# A nanobody against an actinomycete MerR regulator

The surface covered by this nanobody, on a MerR-family DNA-binding transcriptional regulator from Actinomycetes, is mostly helical. It comprises a short loop leading into a helix that bears tyrosines and arginines, a second, positively charged helical stretch, and a nearby patch of mixed charge. All structures and binding outcomes here are computed by a model, not measured.

Target sequence: MSIAEAARLSGVSVHTLRYYERSGMMPTTPMRTSGGTRRYGSAELEWIHTCKKLRSLGMSTDLIRRYVDLVRAGPGNEADRLHLLEAQRERVLAQQAQLSMDLEMINGKIQAYRERLEQGSADKIWSVPREP

Starting nanobody: EVQLVESGGGTVQPGGSLRLSCEVSGTIFRIELMGWDRQAPGKQRELVATIRSDGVTNYADSVKGRFAISRDKDKNTVYLEMNNLKPEDTAVYYCDVFYTRRGEVDVYESWGQGTQVTVSS

Predicted structure:
């Protein structure tokens, strides 16, 4: 498939794919047609989906490149690849913990308003001061 | 919007030197890759050199050992020092920048209007 089709199917821009190619974030080089046009296959598309997901979870382009470098170096460095993924997991766990604390704060406010509405006193919780 | 301002082009004799610069301005979260492409008359645009945000450089084979790319991190400016210039280096040189915006997965690309480099005896 063309770079434009790959961009459409993966949900990233053509510019993002050009960046991946120029910056060493593609483990494989897309094949080219007789006319010189890039041809993306299923392996490239699977990597683009994986890369997009990892980036959406906060994995830096620098870490992704380090992972790609290890893949290109061939077999034997699986422990290094695992270490990179474990480091990313710790960052995701920290984000999850933060979201859980945010959720508990919002739930607390919701519960406070529900109790005050049952008692007719919701205006005493948190209010902007009224101008006399 | 991102804006690129290129400078440093001109006419030189074979063996001469030029230094191109490109200053990037506008709303940018992070510059991911900067570089230079060129296009000679009647030819396709080709990559000349790139520099990543981590400082790693890459060069086309035709310019290795003669050109040096660098950047000033504080000013978002990329430079191309061109030494031992040859007639085949004659082209319009374009600054090319890949950048991100906060919270976005996509990478944006902008390039300049181009600056002419002419190497003639």

Residues are numbered sequentially along each chain, not by an antibody scheme. Each mutant is built on, and compared with, the best design so far, called the baseline. Substitutions are always in the binder.

## The face around target Tyr19

Judged against the baseline, isoleucine in place of Phe98 confers greatly diminished predicted binding. The CDR3 phenylalanine lies against target Arg18, Tyr19 and Arg22, whereas the mutant cannot be placed on the target with confidence. A flat ring suits tyrosine and arginine neighbours, and a branched aliphatic chain probably cannot cover them as well.

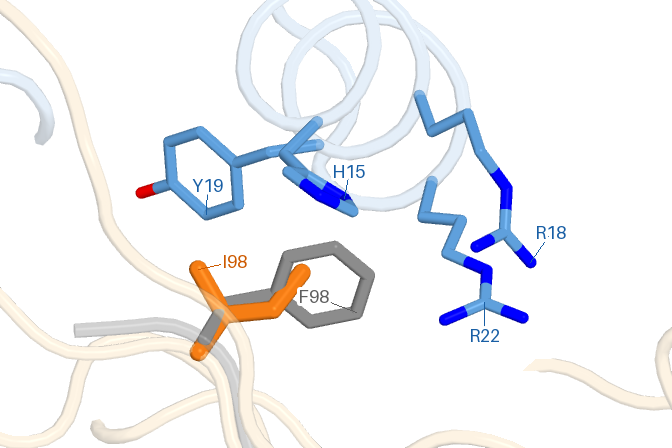
Isoleucine in place of Phe98 by target His15, Arg18, Tyr19 and Arg22, with the old side chain gray, the new one orange and target residues blue. Only one of the repeated predictions is pictured each time, with dashes for its possible hydrogen bonds; the text goes by what most predictions agree on, which may be fewer bonds.

With isoleucine in place of Leu33 and alanine in place of Val105, the predicted interface is likely worse than the baseline's. Leu33, in CDR1, rests on target Tyr19 and Arg22, while Val105, in CDR3, meets target Lys52, Arg55 and Ser56. The mutant has no reliable modelled position, and either substitution could be responsible.

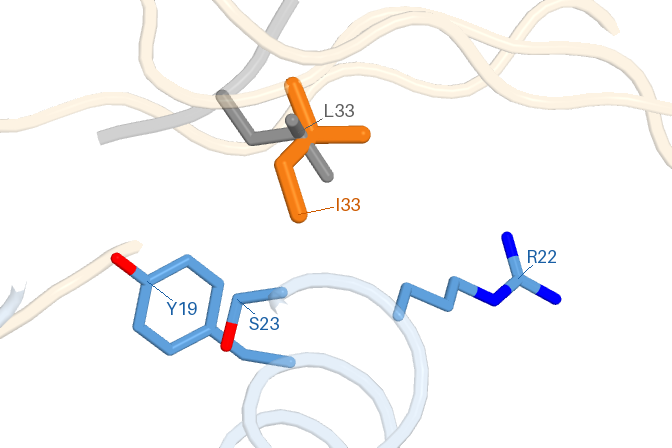
Isoleucine in place of Leu33, with target Tyr19, Arg22 and Ser23.

## The CDR1 and CDR2 side of the site

Methionine in place of Arg52 yields a binder expected to grip about as firmly as the baseline. It removes a positive charge from beside target Arg65, keeps the packing there and adds contact with target Ser23. Binder Asp54 gains a salt bridge to Arg65, but binder Arg30 loses one to target Asp62, and binder Glu32 loses its hydrogen bonds. Gains and losses appear to cancel, and Arg52 stays.

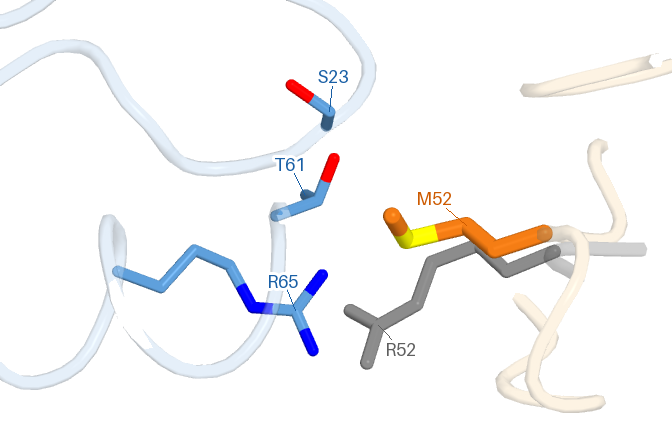
Methionine in place of Arg52, with target Ser23, Thr61 and Arg65.

When tyrosine is put in place of Glu32, predicted binding weakens sharply. The glutamate hydrogen-bonds to target Tyr19 and Thr61, and without it the model finds no convincing complex. A bulky ring may not fit where the carboxylate reaches between these hydroxyl groups.

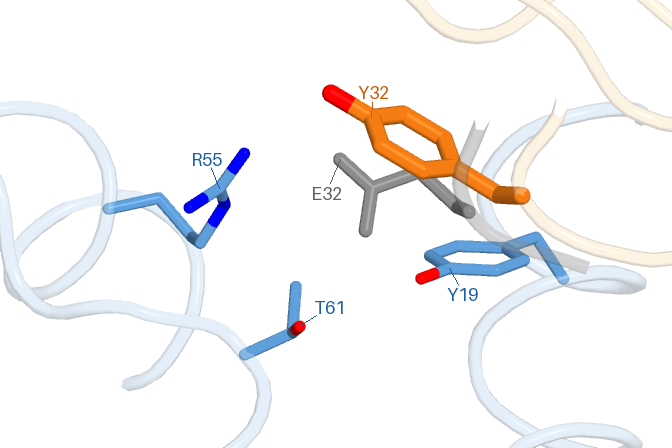
Tyrosine in place of Glu32, with target Tyr19, Arg55 and Thr61.

## Around target Arg22

With glutamate in place of Leu33 and tryptophan in place of both Phe98 and Tyr99, the target is predicted to be bound better than by the baseline. Glu33 keeps leucine's packing on target Tyr19, adds a hydrogen bond to it, and forms a salt bridge with target Arg22, which gives up its bridges to binder Asp37 and Asp96. Trp98 presents a broader ring to Tyr19 and Arg22, while position 99 makes no lasting contact before or after. Elsewhere, binder residues 104 and 105 gain backbone hydrogen bonds to target Arg55 and Tyr20, respectively. The credit cannot be divided, and all three substitutions enter the baseline.

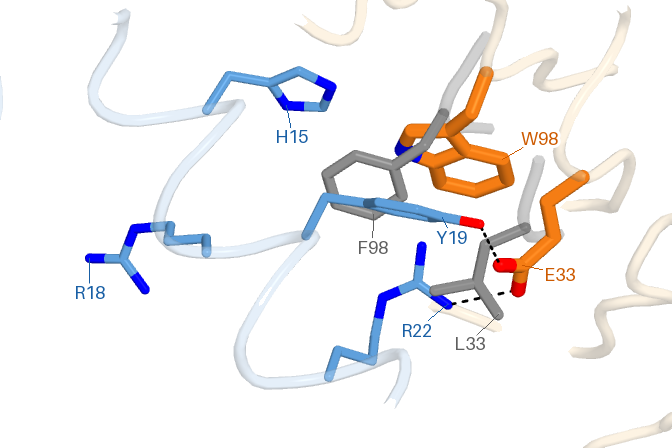
Tryptophan in place of Phe98 and glutamate in place of Leu33, with target His15, Arg18, Tyr19 and Arg22.

## CDR3 along target Val12 to Tyr19

Against this baseline, alanine in place of Val107 confers much poorer predicted binding. The valine packs against target Tyr19 while its backbone hydrogen-bonds to target Thr16; the mutant's placement is uncertain. Alanine retains the backbone groups, so the lost hydrophobic bulk is the likelier cause.

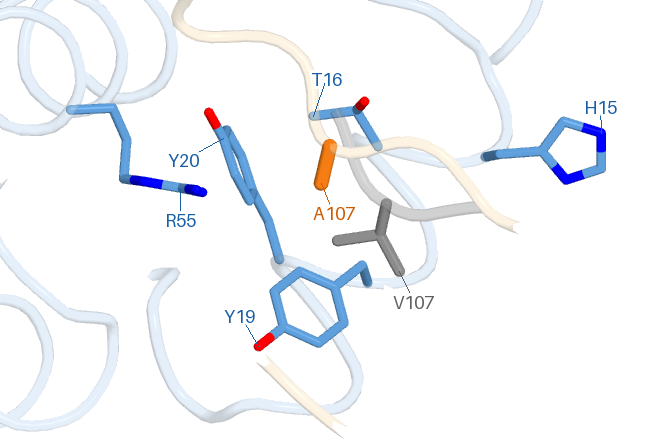
Alanine in place of Val107, with target His15, Thr16, Tyr19, Tyr20 and Arg55.

The modelled interface with tyrosine in place of Gly103 and valine in place of Asp106 is likely worse than the baseline's. Tyr103 reaches target Ser56 and Gly58, where glycine made only glancing contact. Val106, however, loses aspartate's packing on target Val12 and its hydrogen bonds to target Thr16 and the Ser13 backbone. That loss is a plausible cause, although replacing a flexible glycine may also cost something.

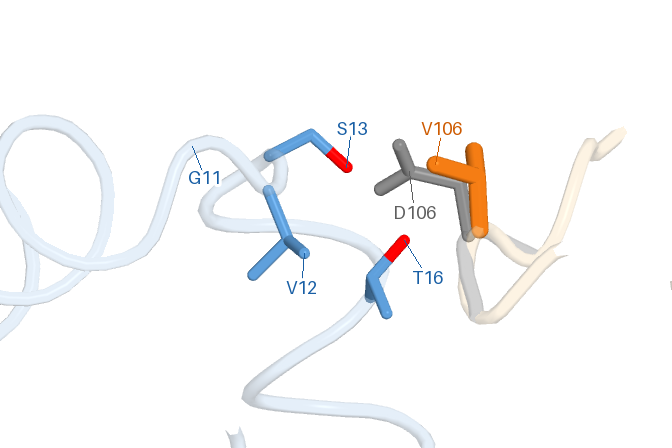
Valine in place of Asp106, with target Gly11, Val12, Ser13 and Thr16.

Glutamate in place of Asp106 yields a binder predicted to grip more firmly than the baseline. It keeps the aspartate's contacts and adds packing and a side-chain hydrogen bond at target Ser13. The extra methylene group seems to let the same charge reach more of this polar site. Glu106 is carried forward.

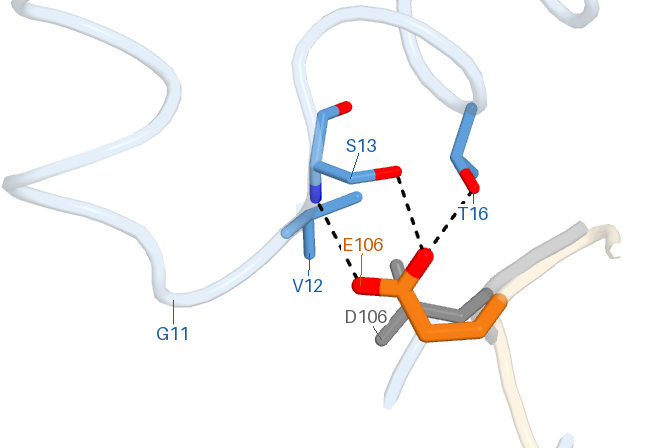
Glutamate in place of Asp106, with target Gly11, Val12, Ser13 and Thr16.

When aspartate is put in place of Glu33, tyrosine in place of Asp54 and glutamine in place of Glu106, computed binding weakens greatly. Asp33 keeps the same partners, Tyr54 only brushes target Asp62, and Gln106 retains the hydrogen bonds and adds one to the backbone of target Gly11. Binder Arg52 shifts away from target Ser23 and Arg65. These modest changes do not explain so large a drop.

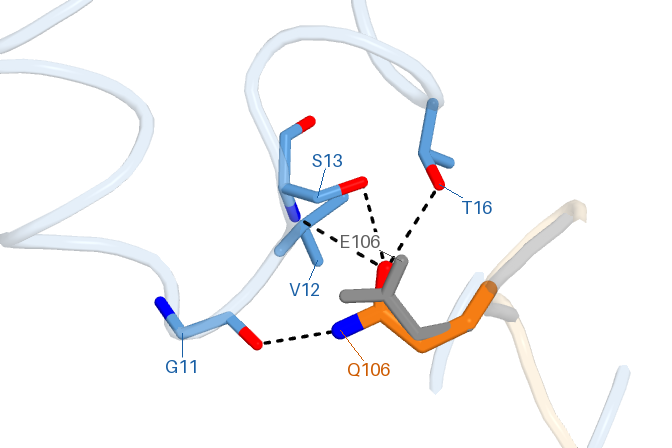
Glutamine in place of Glu106, with target Gly11, Val12, Ser13 and Thr16.

## CDR3 near target Arg55 and Tyr20

With aspartate in place of Glu104, the target should be bound about as well as by the baseline. Both residues hydrogen-bond to target Arg55 through their backbone, which probably explains why side-chain length matters little. Glu104 stays.

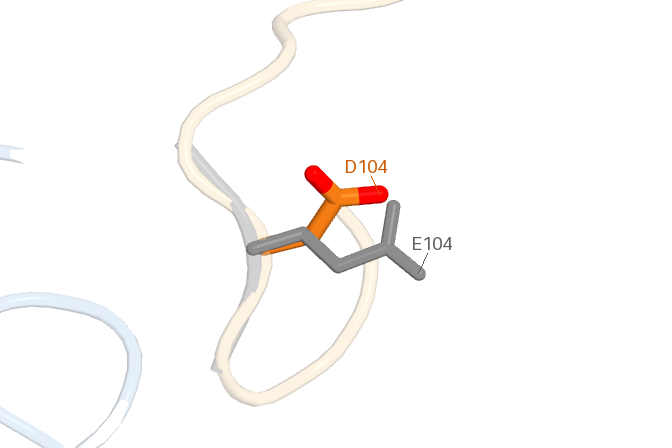
Aspartate in place of Glu104, with no target residue near enough to be drawn.

Relative to the baseline, serine in place of Thr100 with isoleucine in place of Val105 confers improved predicted binding. Ser100 hydrogen-bonds to target Arg55, which threonine only grazed, and binder Glu32 gains a salt bridge to the same arginine. Val105 by now sits among target Val12, Tyr20, Cys51 and Lys52. Isoleucine may fill this largely nonpolar pocket more fully, although the backbone hydrogen bond to Tyr20 is lost. Both substitutions join the baseline, their separate contributions unknown.

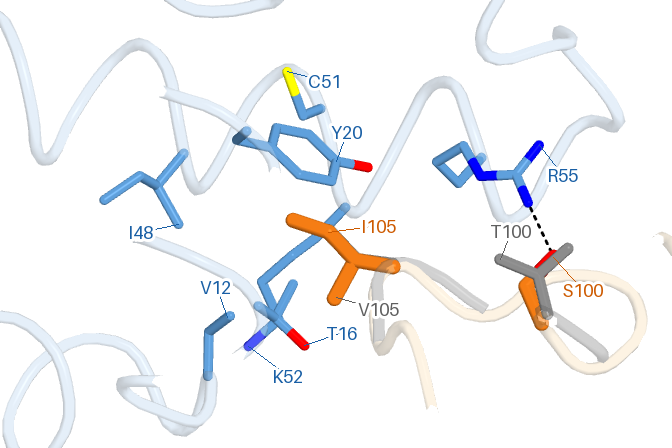
Isoleucine in place of Val105 and serine in place of Thr100, with target Val12, Thr16, Tyr20, Ile48, Cys51, Lys52 and Arg55.

With isoleucine in place of Arg30, glutamine in place of Ile105 and leucine in place of Val107, the predicted interface is likely far worse than the baseline's. Ile30 forfeits arginine's hydrogen bond to target Thr61 and salt bridge to target Asp62. Gln105 hydrogen-bonds to target Tyr20 but loses contact with target Cys51, while Leu107 extends its packing to target Thr16 and Tyr20. This mutant alone cannot show which change does the harm.

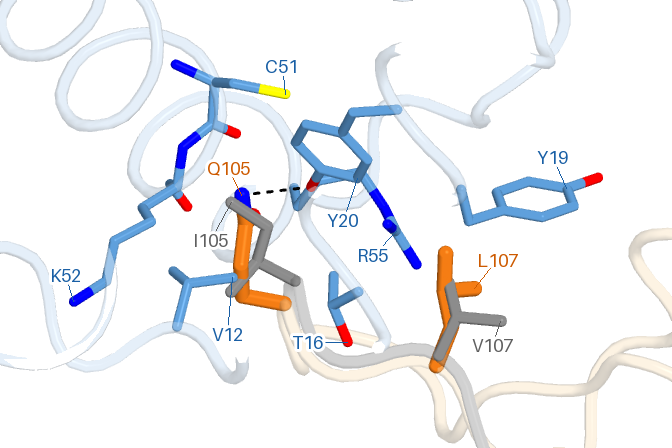
Glutamine in place of Ile105 and leucine in place of Val107, with target Val12, Thr16, Tyr19, Tyr20, Cys51, Lys52 and Arg55.

## CDR2 and its neighbours

Leucine in place of Asp54 yields a binder expected to grip less firmly than the baseline. It removes a negative charge from beside target Asp62 and packs against that residue and target Leu63 and Arg66. However, Asp62 loses its salt bridge with binder Arg30 and its hydrogen bond with binder Ser53. Relieving a local repulsion apparently costs more in the surrounding network than it gains.

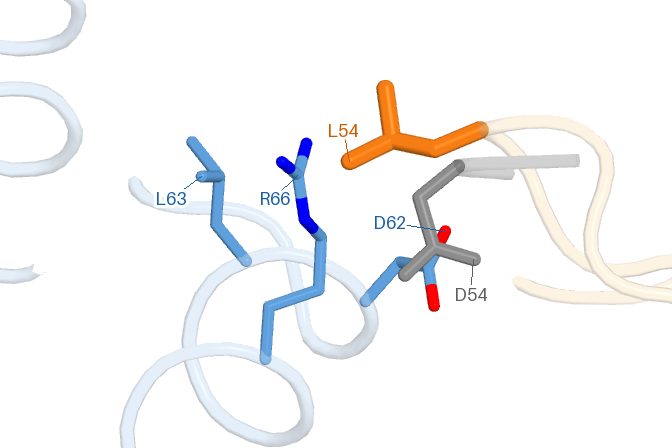
Leucine in place of Asp54, with target Asp62, Leu63 and Arg66 and the old binder laid onto the new pose.

When glutamate is put in place of Arg52 and histidine in place of Trp98, predicted binding weakens greatly. Glu52 forms a salt bridge with target Arg65 but gives up arginine's hydrogen bond to the backbone of target Ser23. His98 still touches target Tyr19 but trades packing on target Arg22 for a hydrogen bond, and binder Glu33 loses its hydrogen bond to Tyr19. The smaller ring is a reasonable suspect, given the result with isoleucine, but is not tested alone.

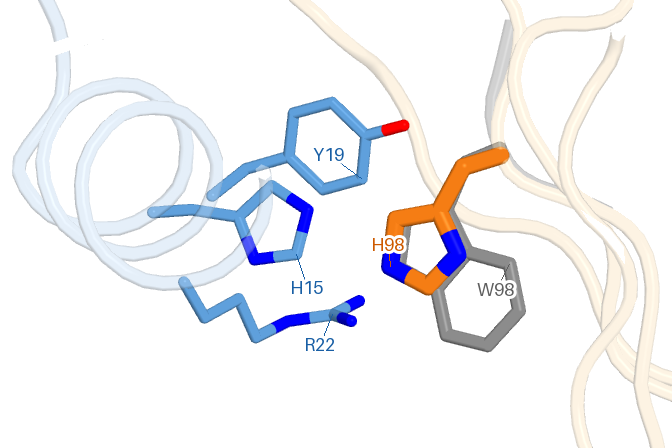
Histidine in place of Trp98, with target His15, Tyr19 and Arg22.

## The pocket at target Cys51

With glutamine in place of Ile105 as the only substitution, the target is predicted to be bound far worse than by the baseline. Packing against target Tyr20 and Cys51 disappears, as does the hydrogen bond from binder Ser100 to target Arg55, and new backbone hydrogen bonds do not compensate. A polar amide seems ill suited to this pocket. It could also account for the earlier triple mutant containing Gln105, leaving Ile30 and Leu107 unresolved.

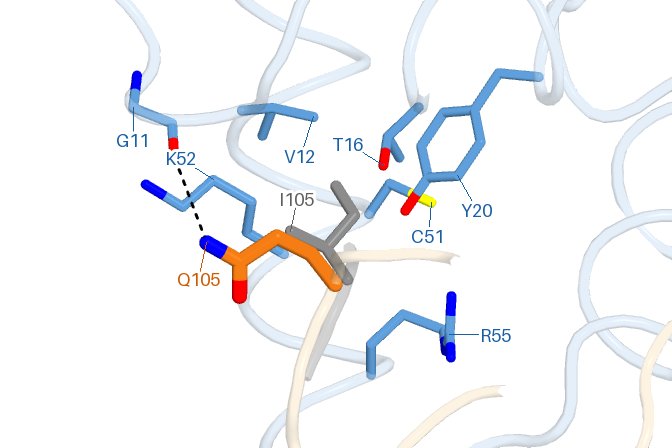
Glutamine in place of Ile105, with target Gly11, Val12, Thr16, Tyr20, Cys51, Lys52 and Arg55.

## What the target asks of a binder

The best design carries the substitutions to Glu33, Trp98, Trp99, Ser100, Ile105 and Glu106. It is predicted to bind far better than the starting nanobody, though its modelled interface is only moderately certain.

Final nanobody: EVQLVESGGGTVQPGGSLRLSCEVSGTIFRIEEMGWDRQAPGKQRELVATIRSDGVTNYADSVKGRFAISRDKDKNTVYLEMNNLKPEDTAVYYCDVWWSRRGEIEVYESWGQGTQVTVSS

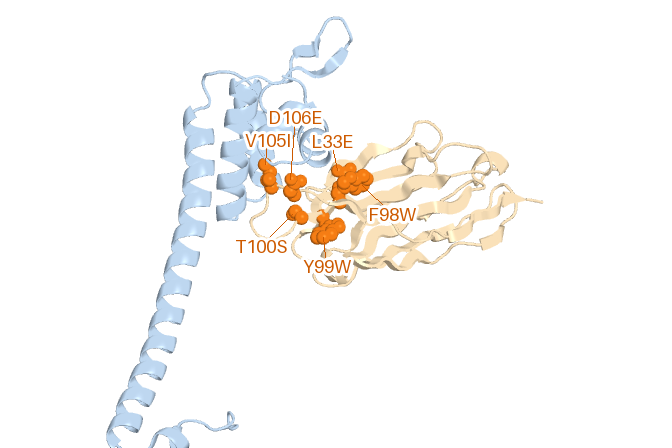
The final complex, with the target pale blue, the binder pale orange and side chains that differ from the start shown as orange spheres.

The predictions favor a large aromatic ring at binder position 98 over target Tyr19 and Arg22, valine over alanine at 107, and a branched hydrophobic residue at 105 in the pocket of target Val12, Tyr20, Cys51 and Lys52. Among polar contacts, they favor glutamate at 106 for target Ser13 and Thr16, and at 32 for target Thr61 and Arg55. Binder Glu33 and Ser100 complement target Arg22 and Arg55, respectively, but are supported only in combination with other changes.

The changes to avoid, on these predictions, are a nonaromatic side chain at 98, a polar one at 105, a bulky ring at 32, and disruption of the bonds from binder Arg30 and Ser53 to target Asp62. Positions 52 and 104 tolerate some variation, and removing a like-charge pairing at 52 or 54 brings no predicted gain by itself.